# A nanobody against the isomerase domain of mouse FKBP14

The nanobody covered a stretch of β-sheet bearing an exposed tryptophan, the neighbouring loops, and a hydrophobic pocket on the FKBP-type domain of mouse FKBP14, a peptidyl-prolyl cis-trans isomerase. All structures and mutation effects described here were computed, not measured.

Target sequence: GDLMLVHYEGYLEKDGSLFHSTHKHNNGQPVWFTLGILEVLKGWDQGLKGMCVGEKRKLTVPPALGYGKEGKGKIPPESTLIFNIDLLEIR

Starting nanobody: EVQLVESGGGLVQPGRSLTLSCAASGSPIEYDFVGWYRQAPGKQRELVAAIKGGILLYADSVKGRFTISRDNAKNSIYLQMNSLRPEDTALYYCAREILGELIETYWGQGTQVTVSS

Folding the sequences together gives this model.
Amino acid sequence: GDLMLVHYEGYLEKDGSLFHSTHKHNNGQPVWFTLGILEVLKGWDQGLKGMCVGEKRKLTVPPALGYGKEGKGKIPPESTLIFNIDLLEIR
Amino acid sequence: EVQLVESGGGLVQPGRSLTLSCAASGSPIEYDFVGWYRQAPGKQRELVAAIKGGILLYADSVKGRFTISRDNAKNSIYLQMNSLRPEDTALYYCAREILGELIETYWGQGTQVTVSS
């Protein structure tokens, strides 16, 4: 239920390609989201529990906790995703 | 298509007030993270004020002077800026985070606020 502010980078595990970086693709701006209400990927809701301000965490998100068999946009079907997440603030 | 249209900027003297408006098209903004950022020349874009659910966020530099509000029926947000100072001079952007394939921020074109004697 906490409102969290993060920088993150996302990669496809398959080939290591970067599909998004808040530093590079979001005008350098971190993003806000609410944890634990399925507002974001299931892999994030599970993997970011207990994260502390200042912590950097790497998540490996299998397709079942990500975008599954259909994929989404830049993310192909059956993709395992690697996220590097830097927690800046909790509100 | 997601669009954000700001208005209300202008040139004002220190101590005066302005109200910025932002109309969002597309889906309702009621549950989104929506707010105002600003960017002065040569500086990074910074959060000024935002609304997410029942939570209001303000930068320390504007607390007590600026008030953000949301009108869900008009799908719009507003920034009431009182007691303006020269350091508030910036291009003010309406912003909306949309939960698509990624958490991304969508931006309006910006409206200039200049506070000068």

Residues are numbered sequentially along each chain, not by an antibody scheme. In the starting model, the binder's Phe33, Leu47, Leu57 and Glu97 gathered around target Trp32, and its Lys52 formed a salt bridge with target Glu39. From the third binding loop, CDR3, Ile103 reached target Val31, Phe33, Val40 and Trp44. Each candidate was made from, and compared with, the best design so far, called the template.

1. Lysine in place of Glu97, in CDR3, was predicted to be deleterious. The glutamate had rested against target Val31 and Trp32 and hydrogen-bonded to the Trp32 backbone, whereas lysine kept only the Val31 contact. Its charged amine cannot accept a hydrogen bond, which may explain the loss, although other CDR3 contacts also shifted.

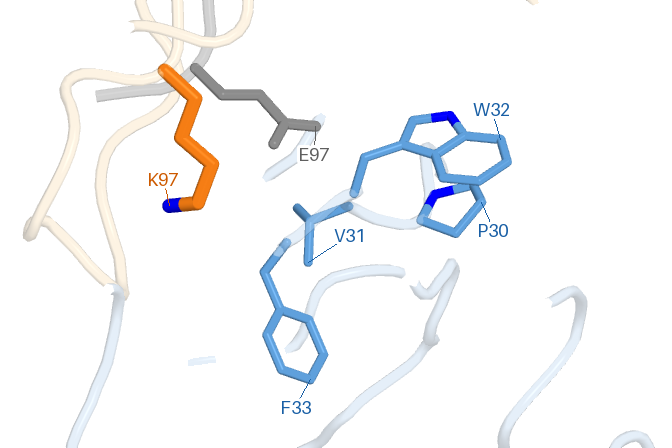
Lysine (orange) in place of binder Glu97 (gray), with target Pro30, Val31, Trp32 and Phe33 in blue. Dashes in these pictures mark polar contacts in a single prediction; the discussion ignores those that don't recur across predictions.

2. Isoleucine in place of Leu57, in CDR2, was predicted to be neutral. Leucine had touched target Leu3, Trp32 and Arg91, and its isomer retained the latter two. A similar hydrophobic bulk apparently served equally well, and the template stayed unchanged.

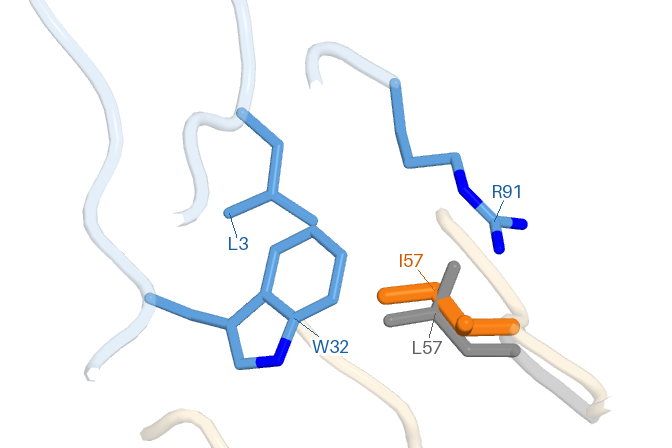
Isoleucine in place of binder Leu57, with target Leu3, Trp32 and Arg91.

3. With proline in place of Leu99 and arginine in place of Glu101, both in CDR3, the candidate was predicted to bind more tightly. Proline kept leucine's contact with target Glu39. Arginine only grazed target Tyr67, giving up the glutamate's links to target Tyr67, Lys72 and Lys74. Meanwhile, binder Gly100 gained a backbone hydrogen bond with target Glu39, and framework residues Tyr37 and Arg45 met target Gln29 and Asn27, respectively. Proline may have steadied the loop, but neither mutation was tested alone. Both entered the template.

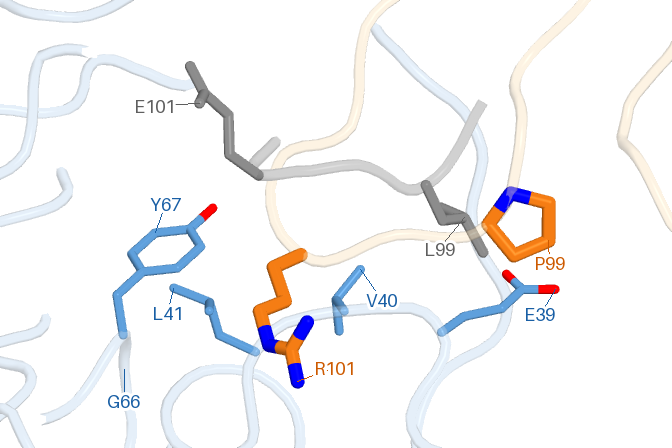
Proline in place of binder Leu99 and arginine in place of Glu101, with the old binder laid onto the new pose beside target Glu39, Leu41 and Tyr67.

4. On the new template, isoleucine in place of Leu57 was again predicted to be neutral. Either side chain lay against target Trp32 and Arg91, consistent with a tolerance for this small change of shape. Leucine was retained.

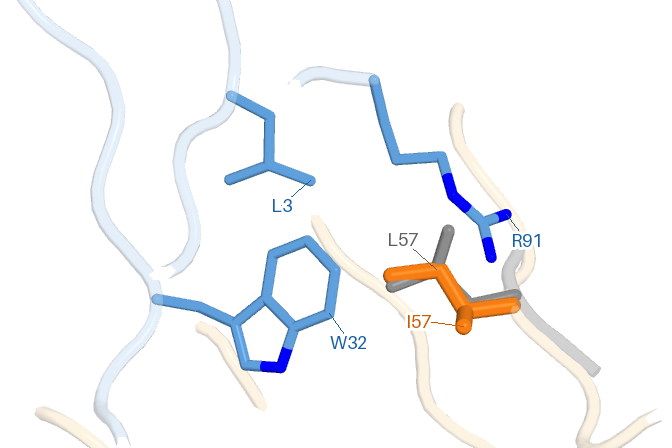
Isoleucine in place of binder Leu57, beside target Leu3, Trp32 and Arg91.

5. Methionine in place of Phe33, in CDR1, together with leucine in place of Glu97 made binding less likely, by the model. Methionine still touched target Trp32, and leucine met target Val31 and Trp32, but the hydrogen bond to the Trp32 backbone disappeared. Losing that bond, the aromatic ring, or both could account for the result.

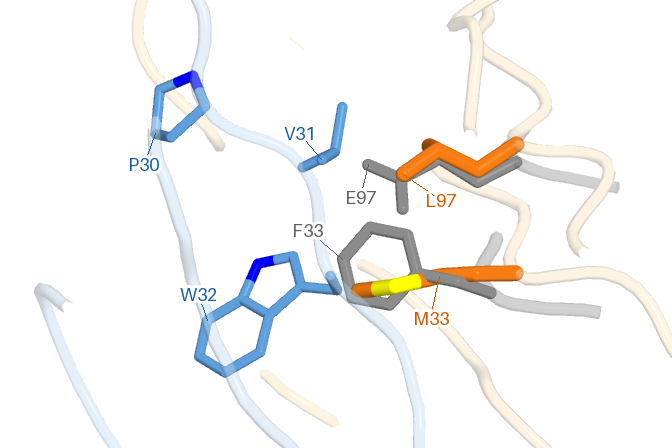
Methionine in place of binder Phe33 and leucine in place of Glu97, with target Pro30, Val31 and Trp32.

6. The candidate with tyrosine in place of Glu97 was predicted to bind more weakly. Tyrosine preserved the contacts with target Val31 and Trp32, but hydrogen-bonded to the backbone of target Pro30 instead of Trp32. Binder Leu102 also lost contact with target His20. A bond to a nearby backbone group seemed an inadequate substitute for the original.

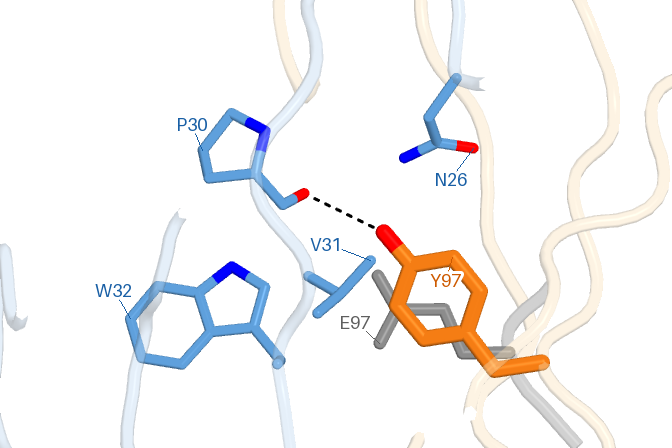
Tyrosine in place of binder Glu97, with target Asn26, Pro30, Val31 and Trp32.

7. Serine in place of Glu30, in CDR1, left predicted binding essentially unchanged. Neither residue made a lasting contact with the target, so the lost charge probably mattered little to the interface. The mutation was not kept.

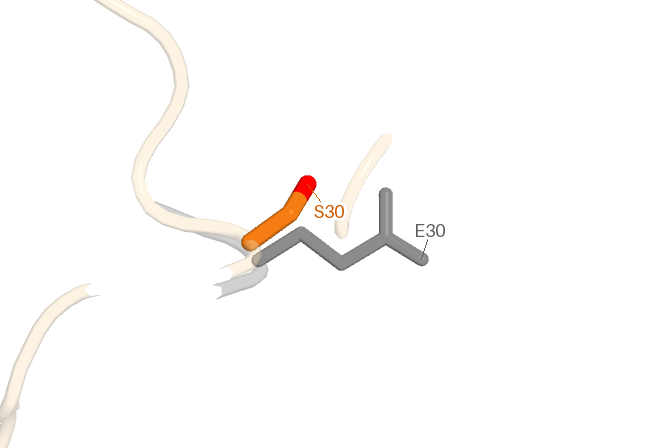
Serine in place of binder Glu30, with no target residue near enough to draw.

8. Asparagine in place of Gly100, in CDR3, was predicted to be neutral. Glycine's backbone hydrogen bond with target Glu39 gave way to one from the asparagine backbone to target Lys72, while binder Arg101 took over the link to Glu39. The rearrangement brought no evident advantage, and glycine stayed.

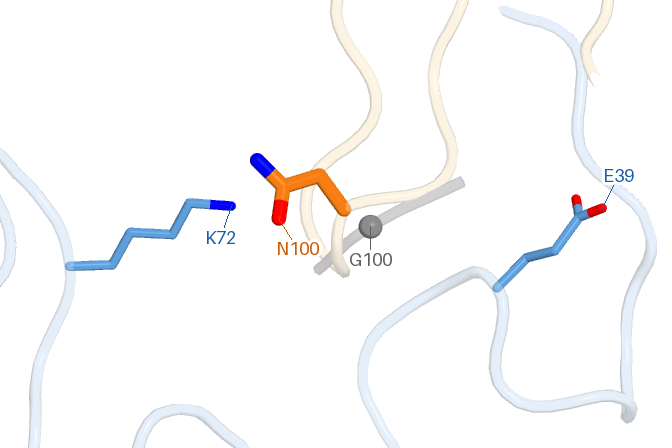
Asparagine in place of binder Gly100, with target Glu39 and Lys72.

9. Serine in place of the binder's Phe33 was predicted to be strongly deleterious. The phenyl ring had lain against target Trp32, and without it the binder could not be placed reliably. A small polar side chain presumably could not cover the tryptophan's broad face.

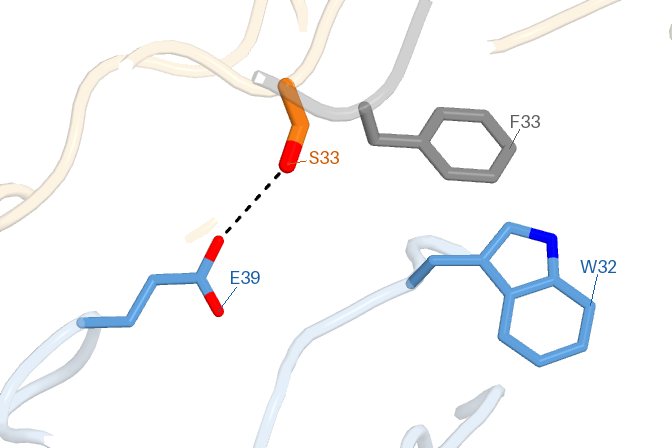
Serine in place of binder Phe33, with target Trp32 and Glu39.

10. Valine in place of Lys52, in CDR2, made the candidate far less likely to bind, by the model. Lysine had both touched target Leu3 and paired with target Glu39. No dependable binding arrangement emerged for valine, which lacks the reach and charge for that salt bridge.

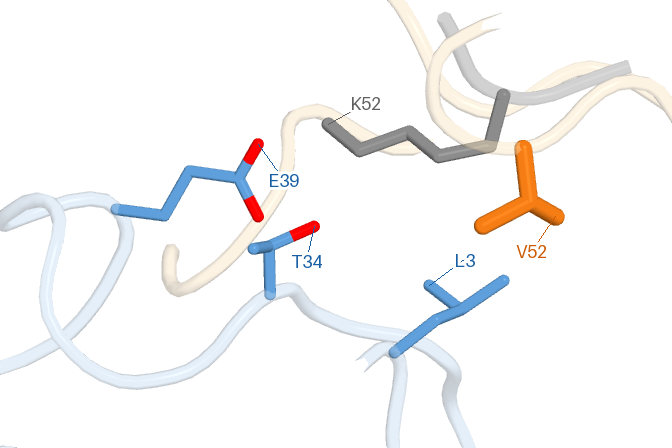
Valine in place of binder Lys52, laid onto the earlier design's pose, with target Leu3, Thr34 and Glu39.

11. Phenylalanine in place of Tyr31, in CDR1, was predicted to be neutral and was not adopted. Tyrosine had only brushed target Glu39, and phenylalanine made no persistent contact, suggesting that the hydroxyl contributed little.

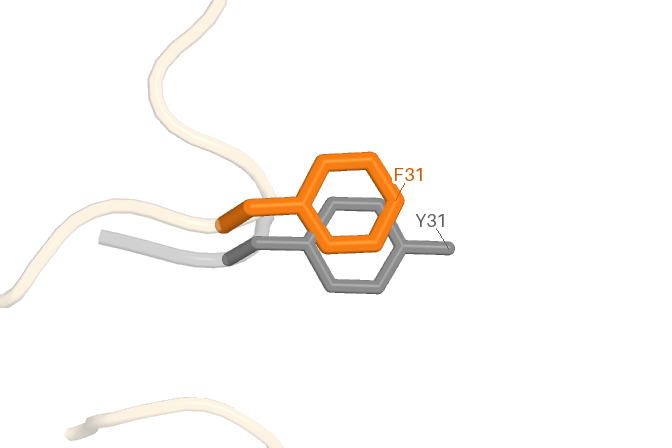
Phenylalanine in place of binder Tyr31, with no target residue close enough to show.

12. With asparagine in place of Lys52, the nanobody was predicted to bind much more weakly. Its position on the target became uncertain. Asparagine is polar but short and uncharged, so polarity alone apparently could not replace lysine's contacts with target Leu3 and Glu39.

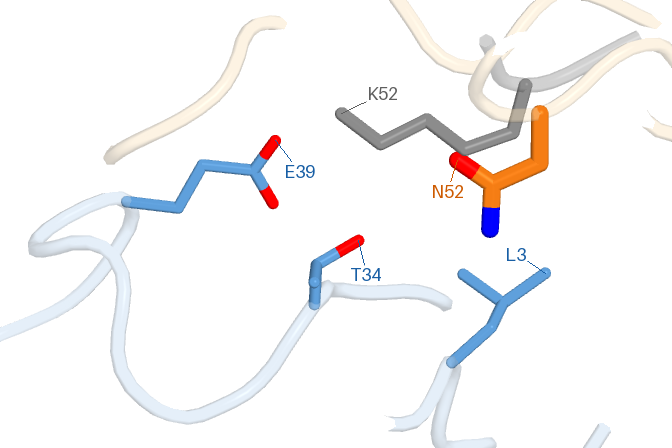
Asparagine in place of binder Lys52, laid onto the earlier design's pose, with target Leu3, Thr34 and Glu39.

13. Combining isoleucine in place of Leu57 with asparagine in place of Gly100 was predicted to be neutral. Isoleucine maintained the contacts with target Trp32 and Arg91, while the backbone at binder position 100 switched from target Glu39 to Lys72. The pair behaved much as each mutation had alone, and the template was unchanged.

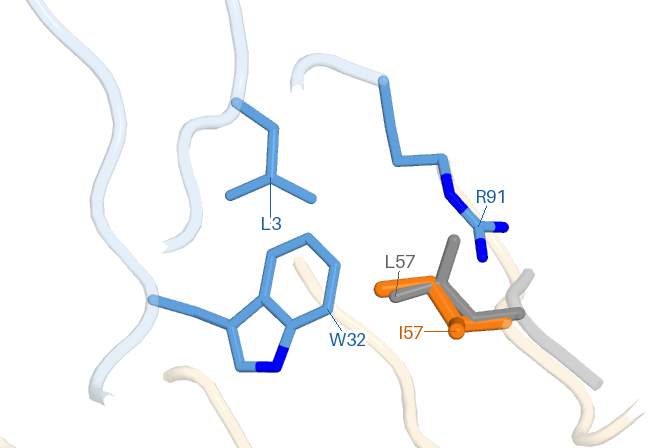
Isoleucine in place of binder Leu57, near target Leu3, Trp32 and Arg91.

14. Tyrosine in place of Leu57, along with aspartate in place of Glu104 in CDR3, was predicted to be strongly deleterious. Leucine had contacted target Trp32 and Arg91, and glutamate target His20, but the candidate yielded no trustworthy complex. The larger ring might have crowded the sheet, or the shorter acid might have disturbed CDR3; their effects could not be separated.

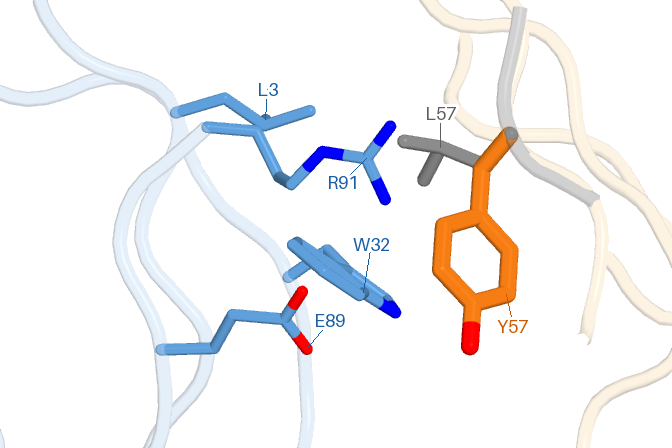
Tyrosine in place of binder Leu57, with target Leu3, Trp32, Glu89 and Arg91.

15. Histidine in place of the binder's Phe33 made binding far less likely, by the model. As with serine, no reliable placement was found. Histidine is aromatic but smaller and more polar than phenylalanine, suggesting that the contact with target Trp32 depended on hydrophobic surface and not merely on a ring.

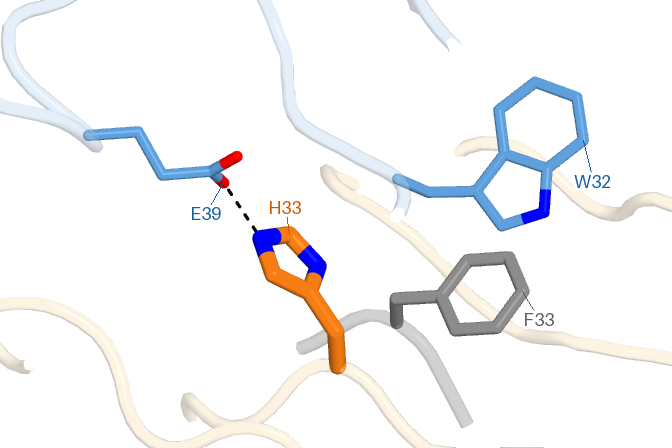
Histidine in place of binder Phe33, with target Trp32 and Glu39.

16. Aspartate in place of Glu97 was predicted to weaken binding. It scarcely reached target Trp32, losing both the hydrogen bond to that backbone and the contact with target Val31. Aspartate keeps the charge but is one methylene shorter, so reach appeared to matter here.

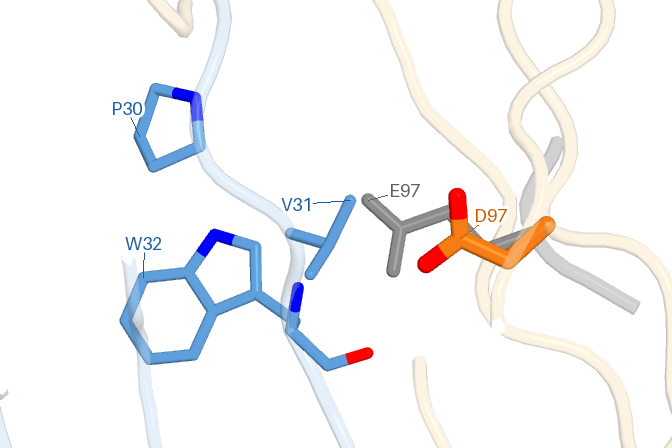
Aspartate in place of binder Glu97, with target Pro30, Val31 and Trp32.

17. Valine in place of Thr105, in CDR3, was predicted to be beneficial. Threonine had hydrogen-bonded to target Asn26 through both backbone and side chain, whereas the similarly shaped valine simply rested against it. Binder Leu102 left target His20 and gained Leu41 and Trp44, and binder Arg101 formed a backbone bond with target Leu41. Better hydrophobic burial may have outweighed the lost hydrogen bonds, including one from binder Ile103 to target Tyr8. This candidate became the template.

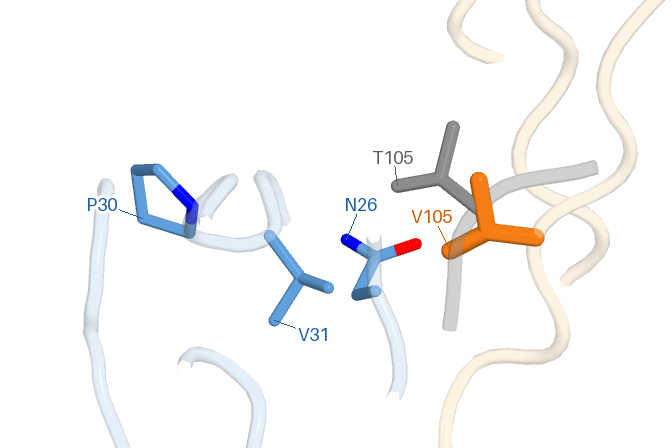
Valine in place of binder Thr105, with target Asn26, Pro30 and Val31.

18. With asparagine in place of Gly100 on this template, the candidate was predicted to bind much more tightly. Glycine's backbone bond with target Glu39 was replaced by hydrogen bonds to target Lys72 from both the asparagine's backbone and its side chain. Binder Leu102 gained target Val40 and lost its contacts with target Tyr67. The side-chain bond had been absent in candidates 8 and 13, so Val105 may have repositioned the loop to bring the amide within reach. The mutation was kept.

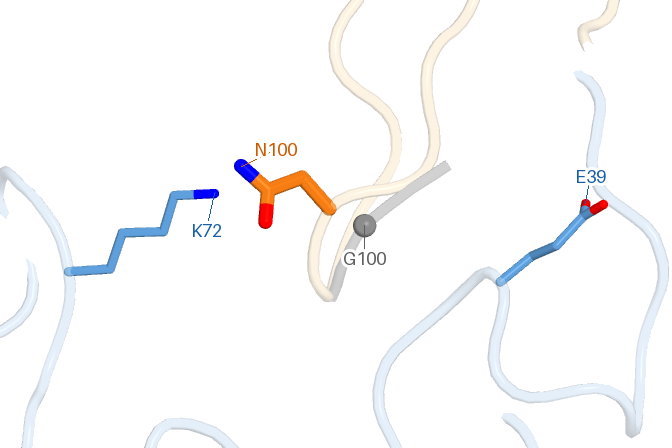
Asparagine in place of binder Gly100, beside target Glu39 and Lys72.

Candidate 18 was the best design overall, carrying Pro99, Asn100, Arg101 and Val105. Its interface was modelled with confidence, and it was predicted to bind far more tightly than the starting nanobody.

Final nanobody: EVQLVESGGGLVQPGRSLTLSCAASGSPIEYDFVGWYRQAPGKQRELVAAIKGGILLYADSVKGRFTISRDNAKNSIYLQMNSLRPEDTALYYCAREIPNRLIEVYWGQGTQVTVSS

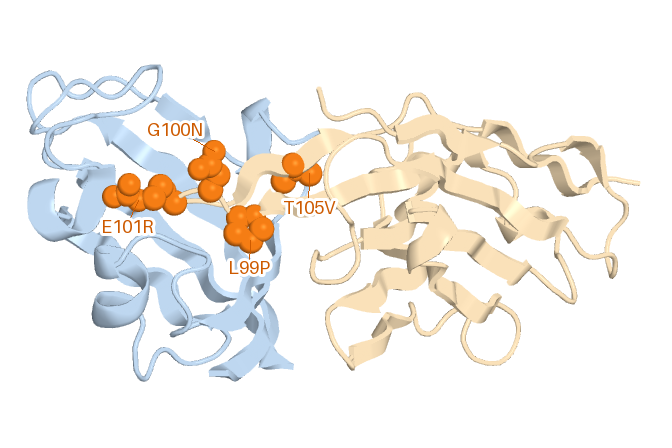
The whole final complex, with the target pale blue, the binder pale orange and the side chains that differ from the start as orange spheres.

Against this target, the predictions favored a binder that surrounded target Trp32 and paired with target Glu39. That meant a hydrophobic phenyl ring at binder position 33, a long, positively charged lysine at 52, leucine or isoleucine at 57, and a glutamate at 97 able to reach the Trp32 backbone. They disfavored smaller polar residues at 33, short uncharged ones at 52, and every replacement tried at 97. Binder positions 30 and 31 tolerated the mutations tried.

All the predicted gains came from CDR3. In the favored loop, the hydrophobic Leu102 sat among target Tyr8, Val40, Leu41, Trp44 and Phe83, with binder Ile103 alongside, while the polar Asn100 and acidic Glu104 engaged target Lys72. The predictions supported binder Pro99 and Arg101 as a pair, a nonpolar valine at 105, and asparagine at 100 only once that valine was present.